Antibody Fv variants against a Mop domain-containing protein

The target is a Mop domain-containing protein: MEMQISGRNKIPGKITEIVVGDVMAKVVMEGPGGTELVAVITSDAVKELGLSVGKEVQALIKATEIMVIAK

The starting Fv, with its heavy chain (HC) and light chain (LC) each numbered sequentially: VH: QVQLVQSGAEVKKPGSSVKVSCKASGGTSTFYRDSWVRQAPGQGLEYLGEVFPDVGLINYNKKFKGRVTITADKSTSTAYMELSSLRSEDTAVYYCAREEFTDDINAGSSEYWGQGTMVTVSS VL: DVVMTQSPLSLPVTLGQPASISCRSSQSLLDSDIGVSLNWFQQRPGQSPRRLIHKISNRASGVPDRFSGSGSGTDFTLKISRVEAEDVGVYYCMQQTPHTQTFGQGTKLEIK

Folding the sequences together gives this model.
């Protein structure tokens, strides 16, 4: 199914680790500049999206879920 | 094998708070969830909430209206559950349970339970 | 707010005979857009609970094959093909989502 999403927070990444539980899974990705990105999604989504280590993906983040920390 | 050891029994007065700990030993996974479930005398199981310490994700049963606070200390592999504004109906055995996630999707995850902590709320 | 309803609440069984426990959810698991797991737990007298079945029919590690789960939609069943003395205890169904867990009220299995 083709998904259309408006928004600017799409970060390219390459999956480096997937660990699964009964209903949830952790997906670890390497993003730009070697930045580590971590997602917790459903185990069913891992299967449905065909995710595997080495696959190139995009991390999609809702604007309201980004926090800014000043130094 | 993972062993979950909970803190000892507590006797509390109404209106006070209790904090129960659940320490894991022998775990090999860095990604897991710790869940809290209670059981009043002669009654069934009731979910309170859970924590994923690696990523800081916490889910609560909304029935408790914020009386439950769940935290974790990754360095000691210990989860905590605090229940505030105690009532007599909070008298129960409180269990922690851990699901350890796996990179072998064919092996399935593993689940472990603590021994339970009796909390008695008496006036 | 999902309600899980078990029947019977008390189940006396003759040793060596089959047992069957029913669990019904107030909302269909087939209509869910999120991941959902229907689980069965066993609690032997004086012990902590343990998971027997996850995702409707998958036995957890170390669970004897005399335990089986089935069902779909709103209706689910745990079966024990031949009850053994060690099977005495209380059995709970539980619906697990990414956000919460909901237990049934429990079924007490006894040897008569």
């Amino acid at each position: 199914m083709e998904m259309q999403i408006s928004g600017r927070n799409k970060i390219p990444g390459k999956i480096t680790e997937i660990v699964v539980g009964d209903v949830m899974a952790k997906v670890v990705m390497e993003g730009p500049g070697g930045t580590e990105l971590v997602a917790v999604i459903t185990s069913d989504a891992v299967k449905e999206l065909g995710l595997s280590v080495g696959k190139e993906v995009q991390a999609l983040i809702k604007a309201t879920e980004i926090m800014v920390i000043a130094k | 094998q993972v062993q979950l050891v909970q803190s000892g029994a507590e006797v509390k007065k109404p209106g006070s708070s209790v904090k129960v700990s659940c320490k894991a030993s022998g775990g090999t996974s860095t990604f897991y969830r710790d869940s809290w479930v209670r059981q009043a005398p002669g009654q069934g199981l009731e979910y309170l909430g859970e924590v994923f310490p690696d990523v800081g994700l916490i889910n609560y049963n909304k029935k408790f209206k914020g009386r439950v606070t769940i935290t974790a200390d990754k360095s000691t592999s210990t989860a905590y559950m605090e229940l505030s504004s105690l009532r007599s109906e909070d008298t129960a055995v409180y269990y922690c349970a851990r699901e350890e996630f796996t990179d072998d999707i064919n092996a399935g995850s593993s689940e472990y339970w603590g021994q339970g902590t009796m909390v008695t709320v008496s006036s | 707010d999902v309600v899980m309803t078990q029947s019977p609440l008390s189940l006396p069984v003759t040793l060596g005979q089959p047992a069957s426990i029913s669990c019904r959810s107030s909302q269909s698991l087939l209509d869910s857009d999120i991941g959902v797991s229907l689980n069965w737990f066993q609690q032997r007298p004086g012990q902590s609970p343990r998971r027997l079945i996850h995702k409707i029919s998958n036995r957890a590690s170390g669970v004897p094959d005399r335990f089986s789960g089935s069902g779909s939609g709103t209706d689910f069943t745990l079966k024990i093909s031949r009850v053994e003395a060690e099977d005495v205890g209380v059995y709970y169904c539980m619906q697990q989502t990414p956000h919460t867990q909901t237990f049934g009220q429990g079924t007490k299995l006894e040897i008569k």

All structures and binding outcomes here are computed predictions, not measurements.

Step 1. HC F52L, in CDR-H2, gives a large predicted loss against the starting Fv, which remains the working design. The phenylalanine ring rests against target M24, and with leucine the model finds no reliable binding arrangement. Methionine often pairs well with an aromatic face, which a smaller, branched side chain may be unable to replace.

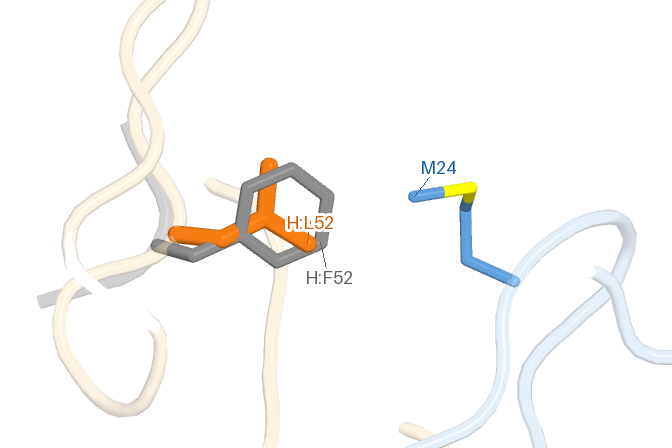
HC F52L laid onto the earlier design's pose, with the old side chain in gray, the new one in orange and target M24 in blue. Here and below, any dashes link polar atoms that lie close in one sampled model; the text follows the consensus of the predictions, so the two can differ.

Step 2. HC F31Y, in CDR-H1, makes the Fv much less likely to bind, by the model. HC F31 lies against target V19, K26 and V40, whereas the tyrosine variant cannot be placed with confidence. The only addition is a hydroxyl, which may lack room or a hydrogen-bond partner on this largely nonpolar patch.

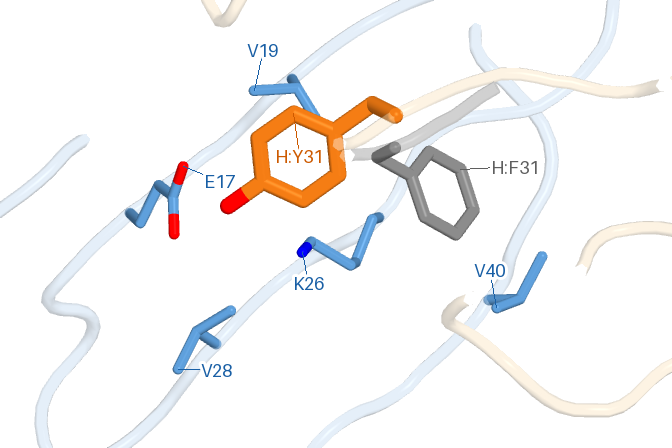
HC F31Y laid onto the earlier pose, with target E17, V19, K26, V28 and V40.

Step 3. HC F101S, in CDR-H3, is a predicted loss. The ring covers target V19, V20, G21 and M24, where a strand runs into a loop and the next strand begins. With serine the complex is uncertain, plausibly because a small polar group leaves that surface uncovered.

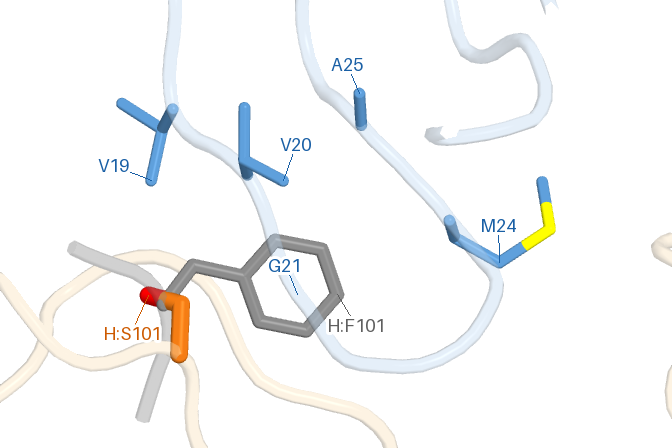
HC F101S with target V19, V20, G21, M24 and A25.

Step 4. HC F52D brings a large predicted loss. A carboxylate replaces the ring that meets target M24, and no dependable pose emerges. Burying a charge beside methionine should be costly, but nonpolar leucine also fares badly, so the missing ring is the simpler explanation for both.

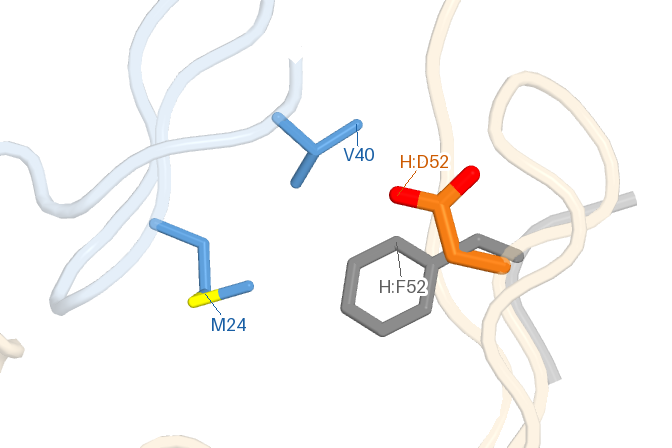
HC F52D laid onto the earlier pose, with target M24 and V40.

Step 5. With HC T102L, in CDR-H3, the design is less likely to bind, by the model. HC T102 makes a main-chain hydrogen bond to the backbone of target V20, and the variant has no trustworthy placement. Leucine has the same backbone groups, so this contact does not explain the result. The branching of threonine near the backbone may help keep the loop aligned.

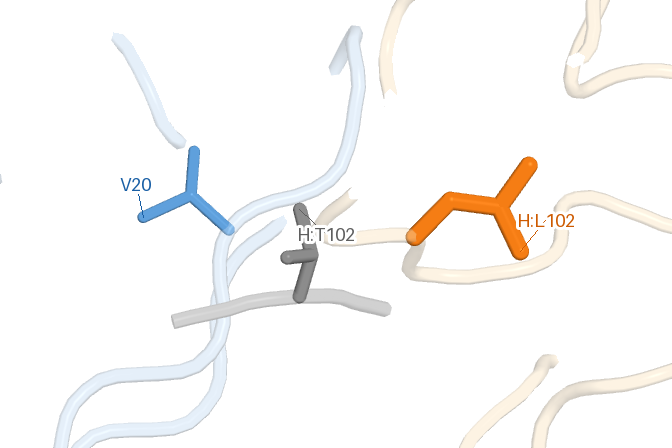
HC T102L with target V20.

Step 6. LC P98L, in CDR-L3, produces a large predicted loss. Proline touches target M24 and also restricts the shape of its own loop. The model cannot settle on a complex for leucine, which may both loosen the loop and crowd the contact.

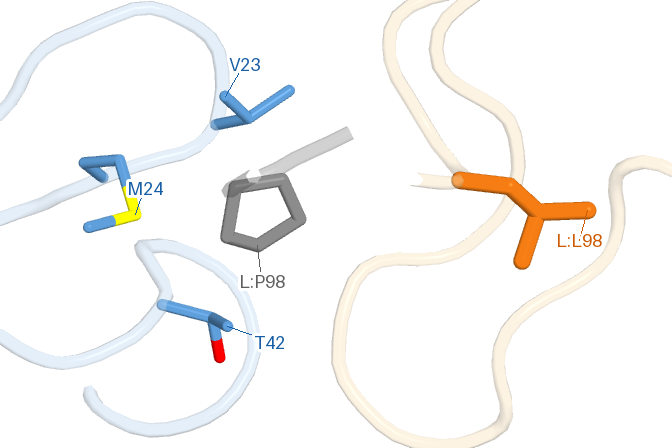
LC P98L laid onto the earlier pose, with target V23, M24 and T42.

Step 7. HC F31K comes out as a predicted loss. The ring on target V19, K26 and V40 gives way to a flexible, positively charged side chain, and the binding geometry becomes unclear. Repulsion from target K26 may contribute, though lysine and tyrosine together suggest a broader preference for a side chain without a polar tip.

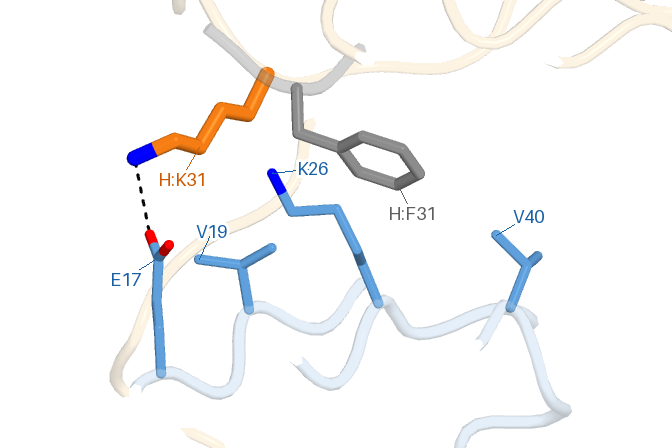
HC F31K with target E17, V19, K26 and V40.

Step 8. LC P98Y leaves the Fv far less likely to bind, by the model. No reliable structure shows whether tyrosine can take over proline's contact with target M24. Aliphatic and aromatic replacements both do poorly, which suggests that compactness or backbone restraint matters more here than added surface.

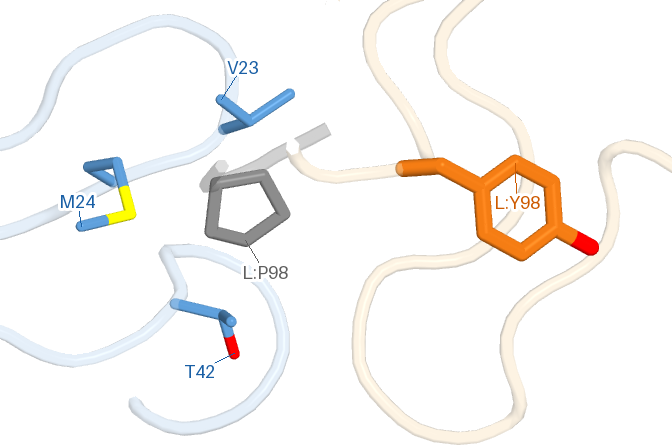
LC P98Y laid onto the earlier pose, with target V23, M24 and T42.

Step 9. LC S37L, in CDR-L1, results in a predicted loss. Serine hydrogen-bonds to target D22, and the leucine variant is not convincingly docked. The likely cost is that a hydrogen-bond donor beside a carboxylate becomes a bulky hydrocarbon.

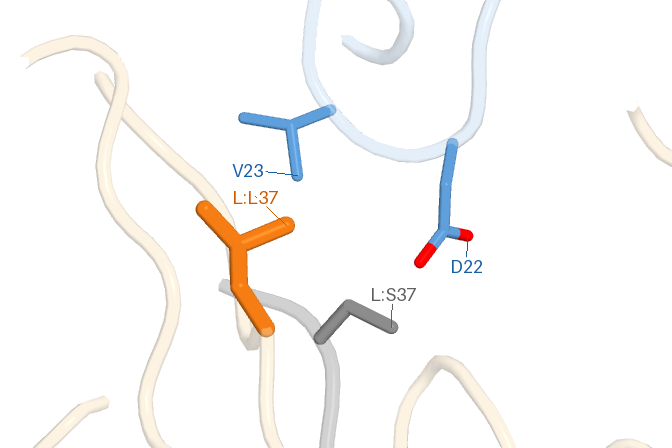
LC S37L with target D22 and V23.

Step 10. For HC R33G, in CDR-H1, the outcome is a predicted loss. Arginine only grazes target M24, so direct contact does little to explain why the glycine variant lacks a dependable pose. Glycine may make the loop too flexible or remove support from neighbouring binder residues. The starting Fv is still the working design.

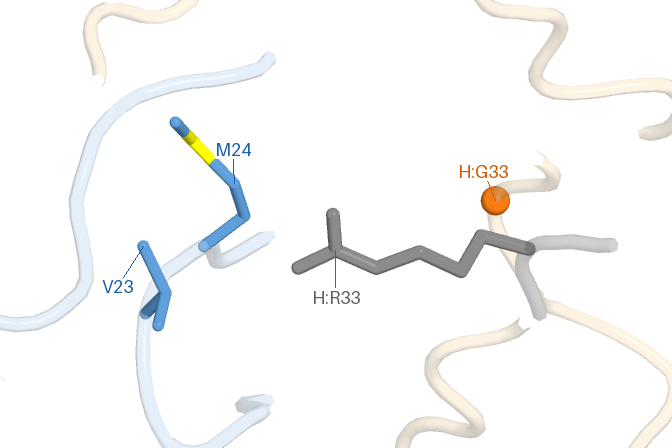
HC R33G with target V23 and M24.

Step 11. HC F101H causes a large predicted loss. Phenylalanine spans target V19, V20, G21 and M24, while histidine leaves the model unsure how the proteins meet. A ring alone is evidently insufficient. Taken with serine, the result points to a need for a broad hydrophobic surface.

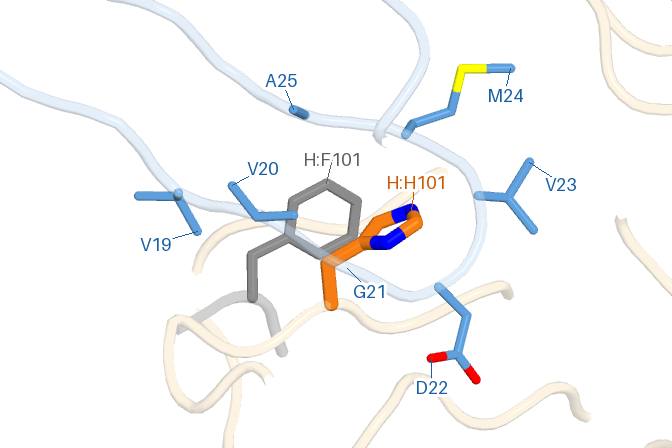
HC F101H with target V19 through A25.

Step 12. LC H54G, in the framework next to CDR-L2, gives a predicted gain and enters the working design. Histidine presses against target D22 and hydrogen-bonds to it, whereas glycine scarcely reaches it. Losing those contacts does not account for a gain. One possibility is that removing the ring lets the target loop sit more comfortably among its other partners.

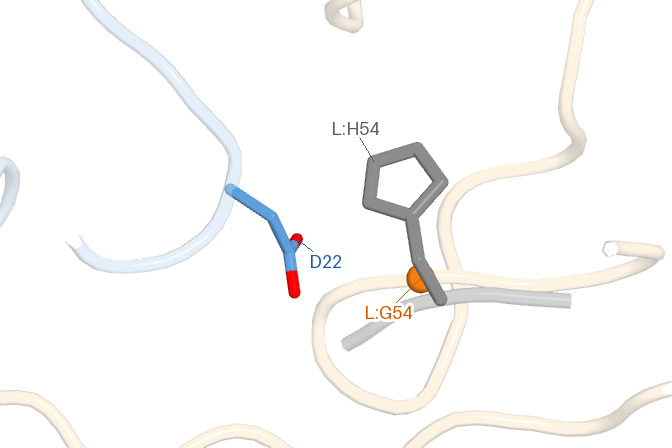
LC H54G with target D22.

Step 13. HC D103R, in CDR-H3, makes the design more likely to bind, by the model, and is carried forward. Aspartate only brushes target I18 and V19, but arginine forms a salt bridge with target E17 on the same strand. The benefit probably comes from a longer side chain whose charge complements the glutamate.

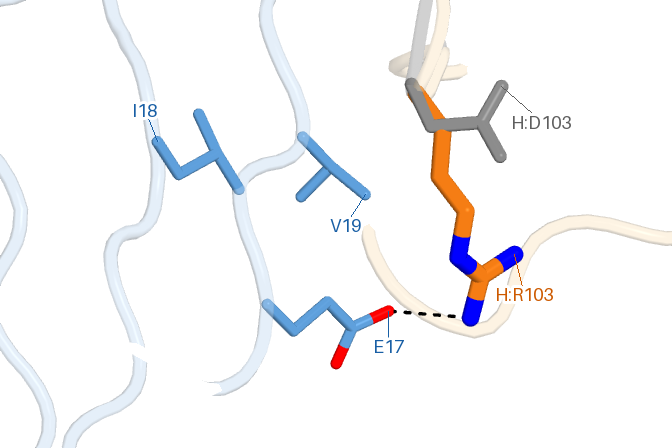
HC D103R with target E17, I18 and V19.

Step 14. HC S109K, also in CDR-H3, is a large predicted loss and is not kept. Serine sits against target G21, while lysine holds no stable contact with the target. Elsewhere, LC I34 gains a backbone hydrogen bond to target T42, but HC V55 loses its contact with target V40, as does LC P98 with target V23. These scattered changes suggest that the long, charged side chain fits poorly and shifts the whole Fv.

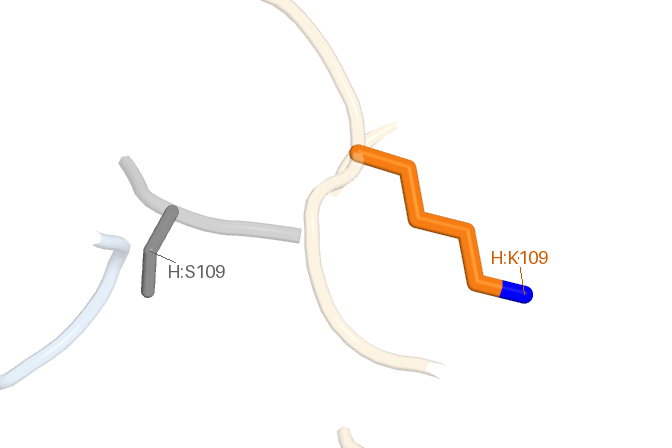
HC S109K with the old binder laid onto the new pose and no target residue near enough to draw.

Step 15. LC Q96H, in CDR-L3, yields a predicted gain and joins the working design. Glutamine contacts target V23. Histidine keeps that contact while also lying against target D22 and hydrogen-bonding to it, and HC E99 gains packing against the same aspartate. The imidazole seems to suit this loop by offering a flat surface to the valine and a polar nitrogen to the aspartate.

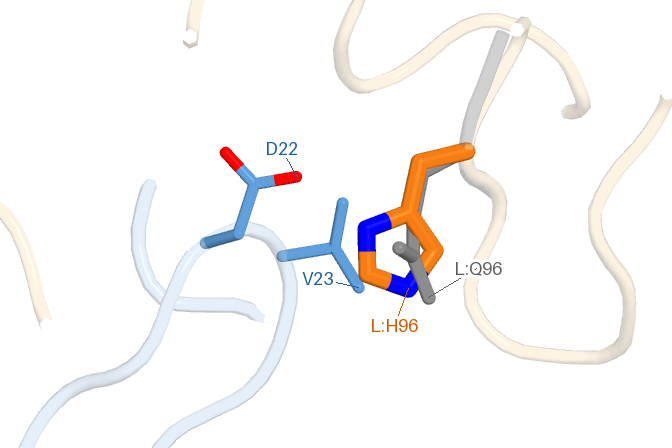
LC Q96H with target D22 and V23.

Step 16. With HC I105G, in CDR-H3, the Fv is less likely to bind, by the model, so isoleucine stays. It rests on target V20, where glycine makes no lasting contact. LC R51 regains a salt bridge to target D22 that it also makes in the starting Fv, but this apparently does not offset the lost hydrophobic packing or a more flexible loop.

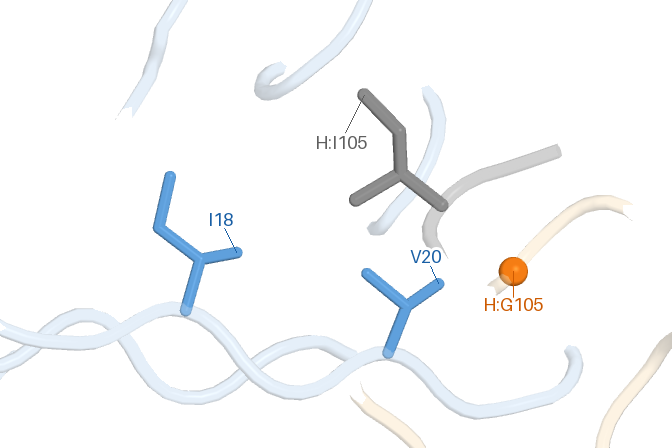
HC I105G with target I18 and V20.

The best design overall is the one from step 15. It carries the substitutions LC H54G, HC D103R and LC Q96H, which together give a large predicted gain over the start and a confidently modelled interface.

Its sequence: VH: QVQLVQSGAEVKKPGSSVKVSCKASGGTSTFYRDSWVRQAPGQGLEYLGEVFPDVGLINYNKKFKGRVTITADKSTSTAYMELSSLRSEDTAVYYCAREEFTRDINAGSSEYWGQGTMVTVSS VL: DVVMTQSPLSLPVTLGQPASISCRSSQSLLDSDIGVSLNWFQQRPGQSPRRLIGKISNRASGVPDRFSGSGSGTDFTLKISRVEAEDVGVYYCMQHTPHTQTFGQGTKLEIK

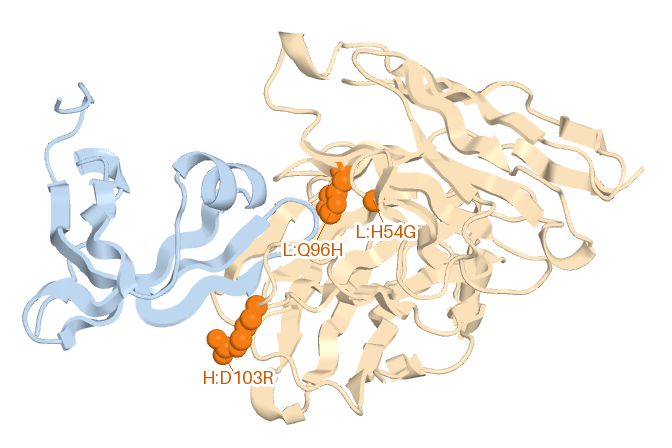
The whole final complex, with the target in pale blue, the binder in pale orange and the side chains that differ from the start as orange spheres.

The predictions favor a binder that lays hydrophobic side chains over the target's strands. HC F101 covers target V19 to G21, M24 and A25, and HC F31 meets target V19 and K26. Both positions prefer phenylalanine to the more polar residues tried. HC I105 supplies nonpolar bulk at target V20, and compact LC P98 fits against target M24. HC F52 is also preferred to leucine or aspartate, although its contact with target M24 is not among those of the final model.

Around the target's D22 loop, the favored design offers hydrogen bonds from LC S37, N39 and H96, while HC E99 and LC K55 bond to the aspartate's backbone. HC T102 pairs with the backbone of target V20. Complementary charges complete the site: HC R103 with target E17, HC D54 with target K26, and LC K55 with target D44. Only the first of these pairs is tested by a substitution.

The predictions disfavor polar replacements for the phenylalanines, larger side chains at LC S37, LC P98 and HC S109, leucine at HC T102, and glycine at HC R33 or I105. They do favor glycine over histidine at LC position 54, so a modelled contact with the target is not by itself a reason to keep a side chain.